An arginine on one strand of the target, a DUF3127 domain-containing protein from Bacteroidota, meets a cluster of acidic side chains from the starting binder, a 78-residue minibinder of three helices. The structures described here are computed rather than measured, and every change in binding reflects a model's assessment of a predicted interface.

Target sequence: MEIRGKIFQVLPLQSGVSQSSGREWKKQEYVLETNDQYPRKICFQLFGDKVDQYPVNVGDDVVVSVDIDSREYNGRWYTNISAWKIEKVGDMPPMVDSANIPPVDFIPSDPTQSNDDLPF

Starting binder: SPSDEEEEEEVKKLVARAERLLDILESGEFSEEIVKMVKKYIDYLFDVAGNYGDRAQNILYMYMSQLQTLLEILKANQ

That arginine is R71, and it pairs with E19, D23 and E26 on the binder's first helix. The second helix lies near the target's S18, S21 and W25. The third runs across the target's strands, from W84 past D67, D69 and N80 to Y73 and Y78.

## Trial 1: Q66F

Binder Q66, on the third helix, hydrogen-bonds to the target's D69. With phenylalanine in its place, predicted affinity rises, and Q66F becomes the running best. The ring lies against the target's D69, S70, R71 and N80, while binder S65 loses its hydrogen bond to N80. Even polar residues offer backbone and side-chain carbons to pack on, and covering them probably outweighs the lost bonds.

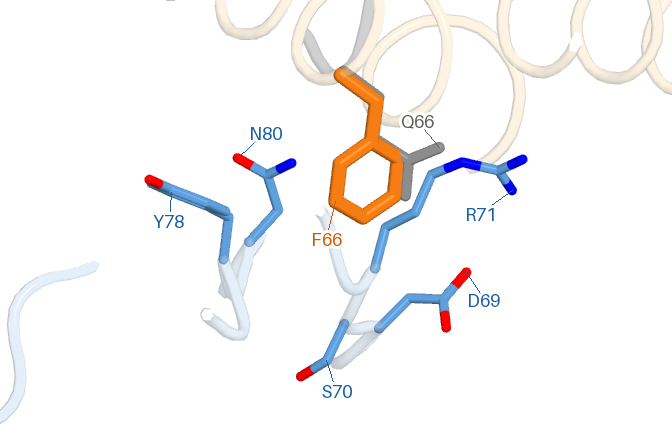
Q66F beside target D69, S70, R71, Y78 and N80, with the old side chain gray, the new one orange and target residues blue. The close-ups each come from a single predicted structure, whose polar contacts are dashed; the description keeps to bonds found in a majority of the models.

## Trial 2: D43S+M62R+I73W

Binder D43 touches the target's S18 and the backbone of Q19, M62 rests on target D67, D69, N80 and S82, and I73 meets target Y73 and Y78. Predicted affinity falls sharply. S43 hydrogen-bonds to S18, and W73 keeps both tyrosines. R62 forms a salt bridge with D69 but leaves N80 and S82, and binder R55 and N58 lose polar contacts with D67. A charge may be a poor substitute for methionine's packing, though no mutation is tested alone.

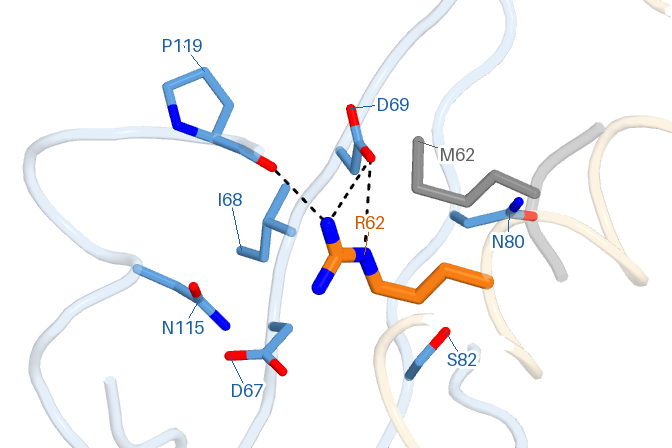
M62R with target D67, I68, D69, N80 and S82.

## Trial 3: N58R+Q68M+T69Q

Binder N58 hydrogen-bonds to the target's D67 and S82 and leans on W84. Binder Q68 has no steady partner, and T69 only grazes target Y78. Together the mutations make predicted affinity rise, and all three join the running best.

R58 now forms a salt bridge with D67, which binder R55 gives up, and stays against W84. M68 brushes target K27, and Q69 hydrogen-bonds to target N80 and the backbone of T79. Arginine suits an acid beside an aromatic ring, and glutamine reaches farther than threonine, so either could contribute.

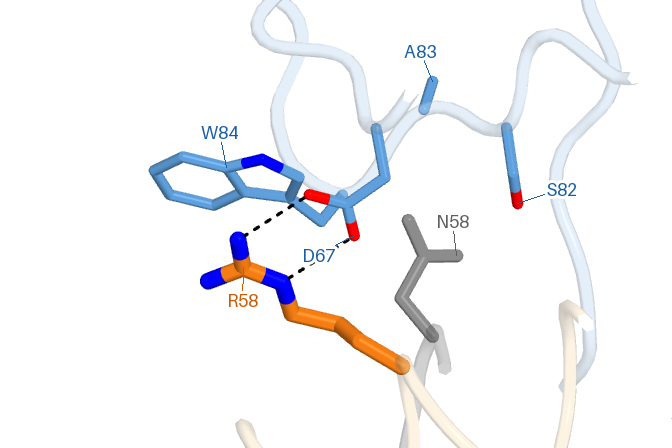
N58R with target D67, S82, A83 and W84.

## Trial 4: F46M

On the binder's second helix, F46 sits against the target's W25 and F47. Predicted affinity holds steady with methionine, and the running best keeps F46. M46 touches the same rings, which suggests that this patch accepts a flexible hydrophobic chain as readily as an aromatic one.

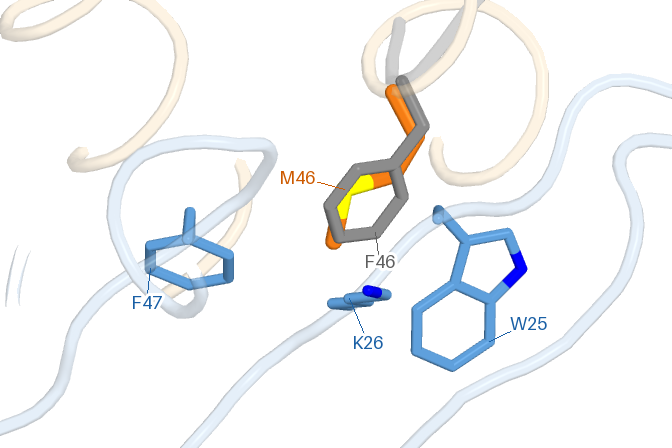
F46M with target W25, K26 and F47.

## Trial 5: D54N+Y61L+Q69L

Binder D54 pairs with the target's K50, Y61 packs against target F47, and Q69 bonds to target T79 and N80. The combination makes predicted affinity fall. The binder shifts on the target, N54 has no lasting contact, and L61 hardly reaches F47. L69 settles on target Y78 but has no side-chain group for hydrogen bonding. Each position gives something up, so the cost may be shared.

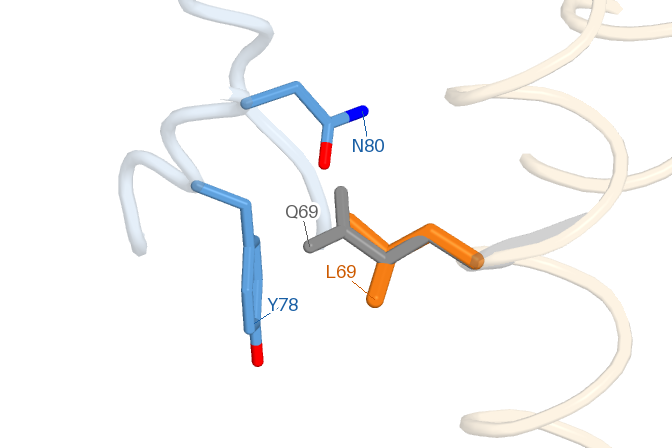
Q69L with target Y78 and N80, the old binder laid onto the new pose.

## Trial 6: Y44E

Binder Y44 makes no steady contact with the target. Changing it to glutamate leaves predicted affinity about level, and the running best stays. E44 finds no partner either, as expected for a position that contributes little to the interface. Binder D43 loses a hydrogen bond to target S18 at no apparent cost.

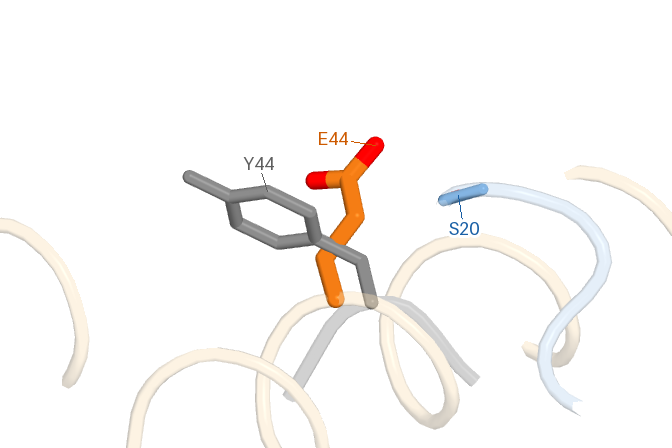
Y44E with target S20.

## Trial 7: F66W

Binder F66 covers the target's D69, S70, R71 and N80. Tryptophan brings no real change in predicted affinity, so phenylalanine remains. W66 keeps those neighbours, adds target Y78 and T79, and hydrogen-bonds to D69. There is evidently room for a larger ring, but more contacts need not mean a better design.

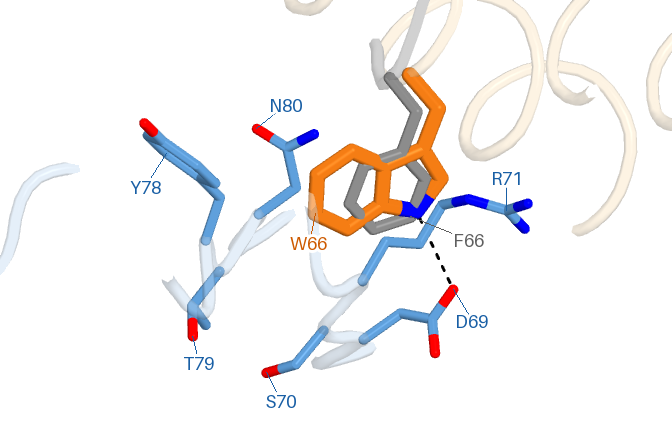
F66W with target D69, S70, R71, Y78, T79 and N80.

## Trial 8: F46M+Q69T+I73L

Binder F46 contacts the target's W25 and F47, Q69 bonds to target T79 and N80, and I73 spans target Y73 and Y78. Here predicted affinity falls. M46 preserves its contacts and was neutral alone, which points toward the other mutations. The shorter T69 holds N80 but loses the T79 backbone, while L73 holds Y78 but loses Y73.

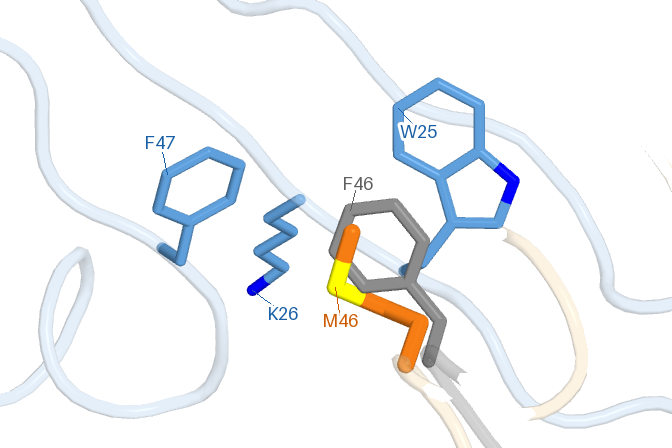
F46M with target W25, K26 and F47.

## Trial 9: E26Q

Binder E26 forms a salt bridge with the target's R71 and packs against its Y73. Removing the charge barely moves predicted affinity, and E26 is retained. Q26 still lies on Y73 and now hydrogen-bonds to the backbone of target E72. The salt bridge appears replaceable, at least by a polar side chain of the same length.

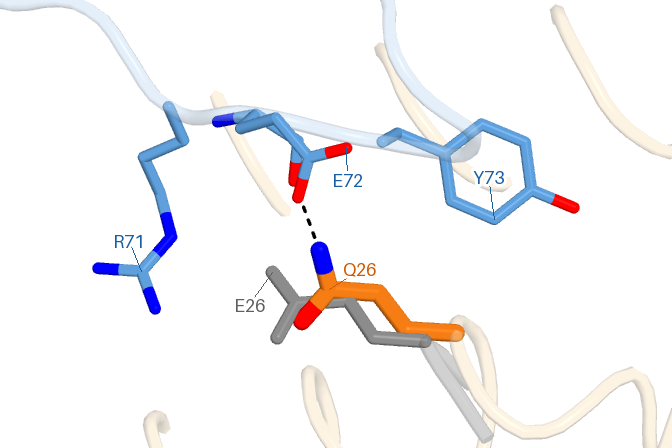
E26Q with target R71, E72 and Y73.

## Trial 10: F66M

This mutation exchanges binder F66, the ring over the target's D69, S70, R71 and N80, for methionine. A large fall in predicted affinity follows. M66 only skims D69, R71 and N80, and polar contacts regained by binder D23 and S65 do not compensate. Since phenylalanine and tryptophan both serve, this surface probably needs a broad, flat side chain, and hydrophobicity alone is insufficient.

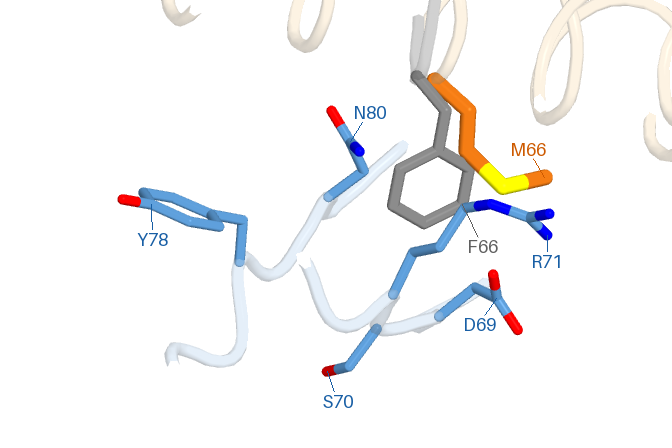
F66M with target D69, S70, R71, Y78 and N80.

## Trial 11: D47T

Binder D47 hydrogen-bonds to the target's S18, S20 and S21, and also makes a backbone hydrogen bond with target R23. With threonine, predicted affinity is essentially unchanged, and the running best keeps D47. T47 rests against S21 and preserves the bond to R23. The serine bonds may be worth little because, on an exposed loop, water can satisfy the same groups.

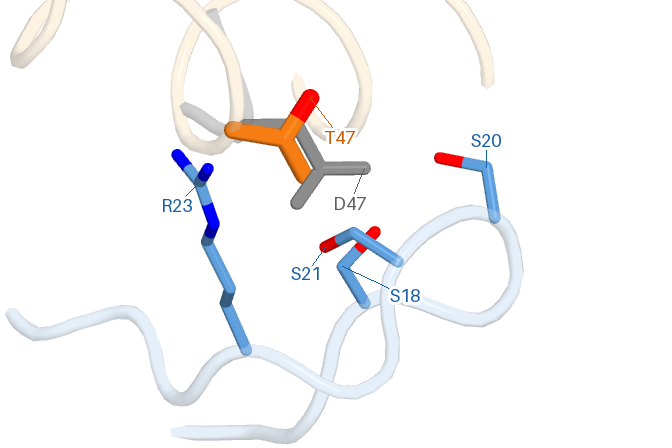
D47T with target S18, S20, S21 and R23.

## Trial 12: E19Q+D47L+Y61F

Binder E19 pairs with the target's R71, D47 engages the target's serines and R23, and Y61 lies on target F47. Predicted affinity falls a long way. Q19 keeps a hydrogen bond to R71 without the charge, and F61 still meets F47. L47 makes only glancing contacts and loses the backbone bond that threonine preserved, while binder D43 comes off target S18. Leucine may fit this polar loop badly, but the lost charge or hydroxyl could also matter.

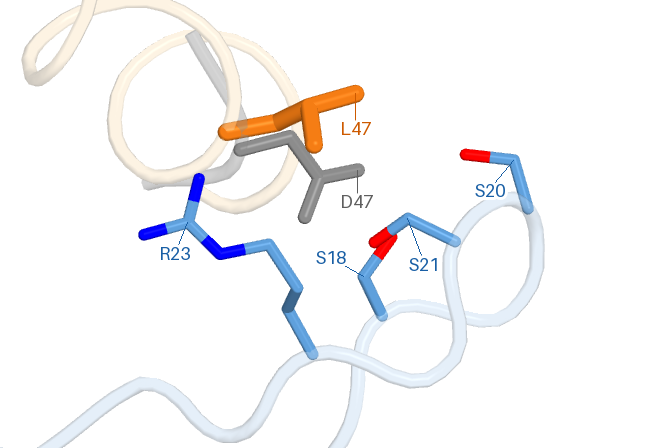
D47L with target S18, S20, S21 and R23.

## Trial 13: E26L+F66Y+L70V

Binder E26 touches the target's R71 and Y73, F66 covers the target strand around S70, and L70 packs against target Y73. The result is a steep fall in predicted affinity. Y66 keeps the ring's contacts and adds hydrogen bonds to target D69 and S70. L26 stays on Y73 but has no polar partner, and the shorter V70 scarcely reaches that tyrosine. Those losses are plausible causes, although the cost of burying the new hydroxyl cannot be excluded.

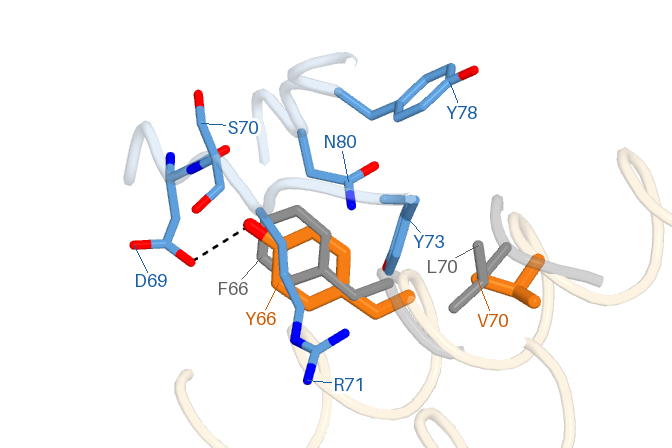
F66Y and L70V with target D69, S70, R71, Y73, Y78 and N80.

## Trial 14: Q69E

Binder Q69 hydrogen-bonds to the target's N80 and the backbone of T79. When its amide becomes a carboxylate, predicted affinity falls. E69 keeps N80 and packs on target Y78, but the T79 bond disappears. Glutamate matches glutamine in length yet cannot donate a hydrogen bond, so the missing donor is a likely cause, perhaps along with the added charge. The leucine and threonine variants lost this same bond.

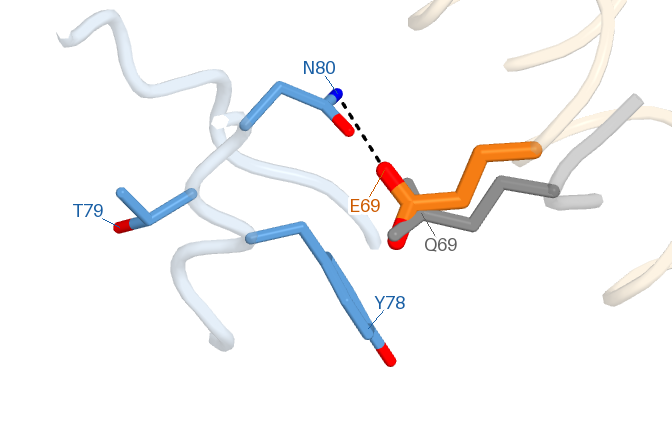
Q69E with target Y78, T79 and N80.

## Trial 15: E26I+S65T+M68L

Binder E26 contacts the target's R71 and Y73. Binder S65 hydrogen-bonds to target Q45 and sits against F47 and N80, while M68 lightly touches target K27. Predicted affinity falls for this set. I26 retains only Y73, T65 keeps Q45 and N80 but leaves F47, and L68 gains packing on target W25 and F47. As in trial 13, a nonpolar residue at position 26 accompanies a loss, though branching at 65 might also be unwelcome.

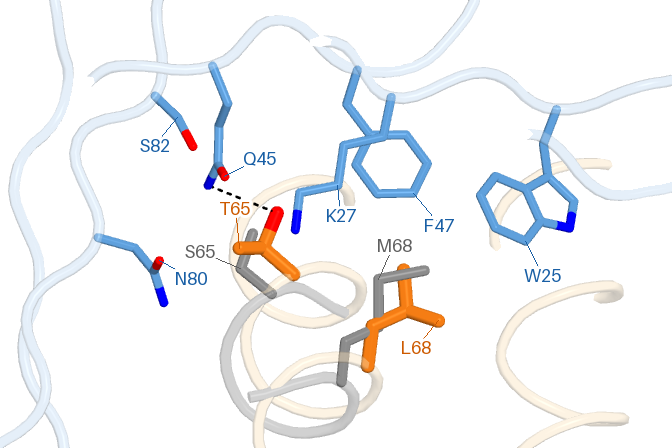
S65T and M68L with target W25, K27, Q45, F47, N80 and S82.

## Trial 16: D43N+F46M+S65A

Binder D43 bonds to the target's S18 and Q19 backbone, F46 lies on target W25 and F47, and S65 bonds to target Q45 beside F47 and N80. Predicted affinity rises, and this design takes over as the running best.

N43 now hydrogen-bonds to W25, and M46 keeps both aromatic neighbours. A65 packs against F47 and N80 without the Q45 bond, and binder D54 lets go of target K50. Because F46M was neutral alone, the gain probably involves the new W25 bond or alanine's fit and preference for helices, which this trial cannot separate.

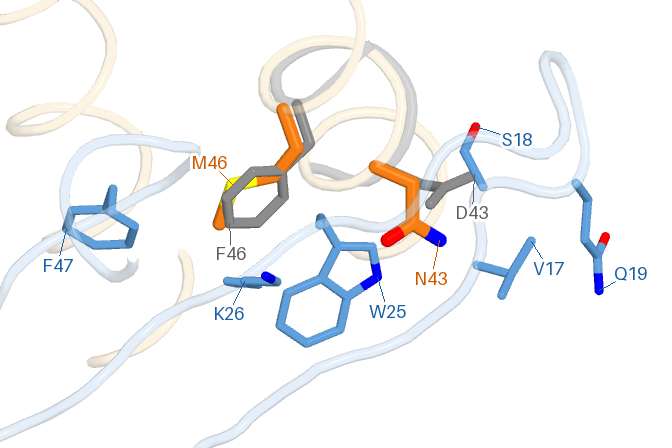
D43N and F46M with target S18, Q19, W25, K26 and F47.

## Trial 17: L22D+E26D+I73V

Binder L22 packs against the target's R71, E26 touches R71 and target Y73, and I73 lies across target Y73 and Y78. Predicted affinity falls heavily. D22 has no stable contact, D26 loses the salt bridge and merely brushes Y73, and V73 keeps only Y78. Binder F66 also slips off target D69, S70 and N80. Shortening these side chains together seems to loosen this whole end of the interface, and acids near R71 do not help if they fail to engage it.

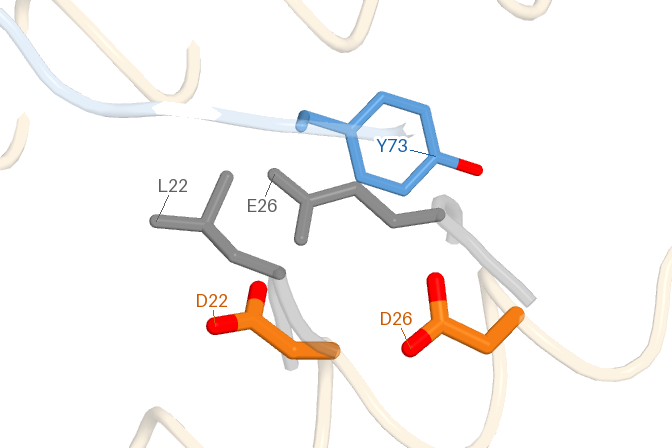
E26D and L22D with target Y73, the old binder laid onto the new pose.

## What the target wants from a binder

The best design overall comes from trial 16 and carries D43N+F46M+N58R+S65A+Q66F+Q68M+T69Q. Its interface is confidently modelled, and its predicted affinity is far above that of the start.

Final binder: SPSDEEEEEEVKKLVARAERLLDILESGEFSEEIVKMVKKYINYLMDVAGNYGDRAQRILYMYMAFLMQLLEILKANQ

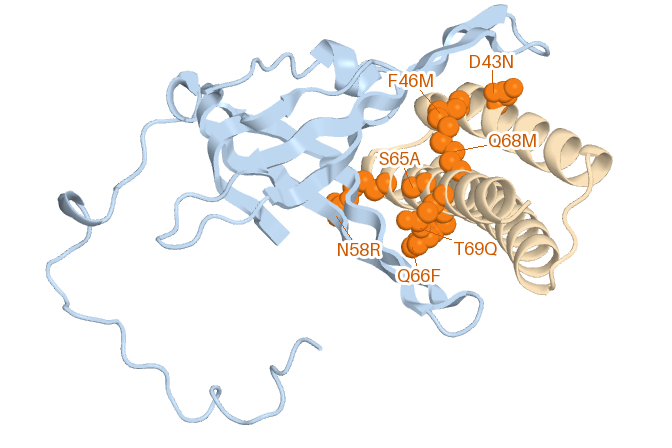
The whole final complex, with the target pale blue, the binder pale orange and side chains that differ from the start as orange spheres.

The predictions favor a third helix that lies closely along the target's strands. The clearest preferences are phenylalanine or tryptophan at binder position 66, over target D69 to R71, and glutamine at 69, bonding to target T79 and N80. Methionine at 66 and glutamate at 69 each lower predicted affinity on their own.

Evidence from combined mutations is less certain. It favors binder R58 by target D67 and W84, M62 across target D67 to N80, and Y61, A65 and M68 around target F47. Binder N43 supplies a hydrogen bond to target W25, and either phenylalanine or methionine serves at 46. Binder E19 and L22 hold target R71, while L70 and I73 cover target Y73. A long polar residue suits binder position 26, and a small polar one suits 47.

The predictions argue for caution with a charge at 62, nonpolar residues at 26 or 47, and shorter side chains around the target's R71 and Y73. They also give little reason to add hydrogen bonds or salt bridges at the expense of close packing.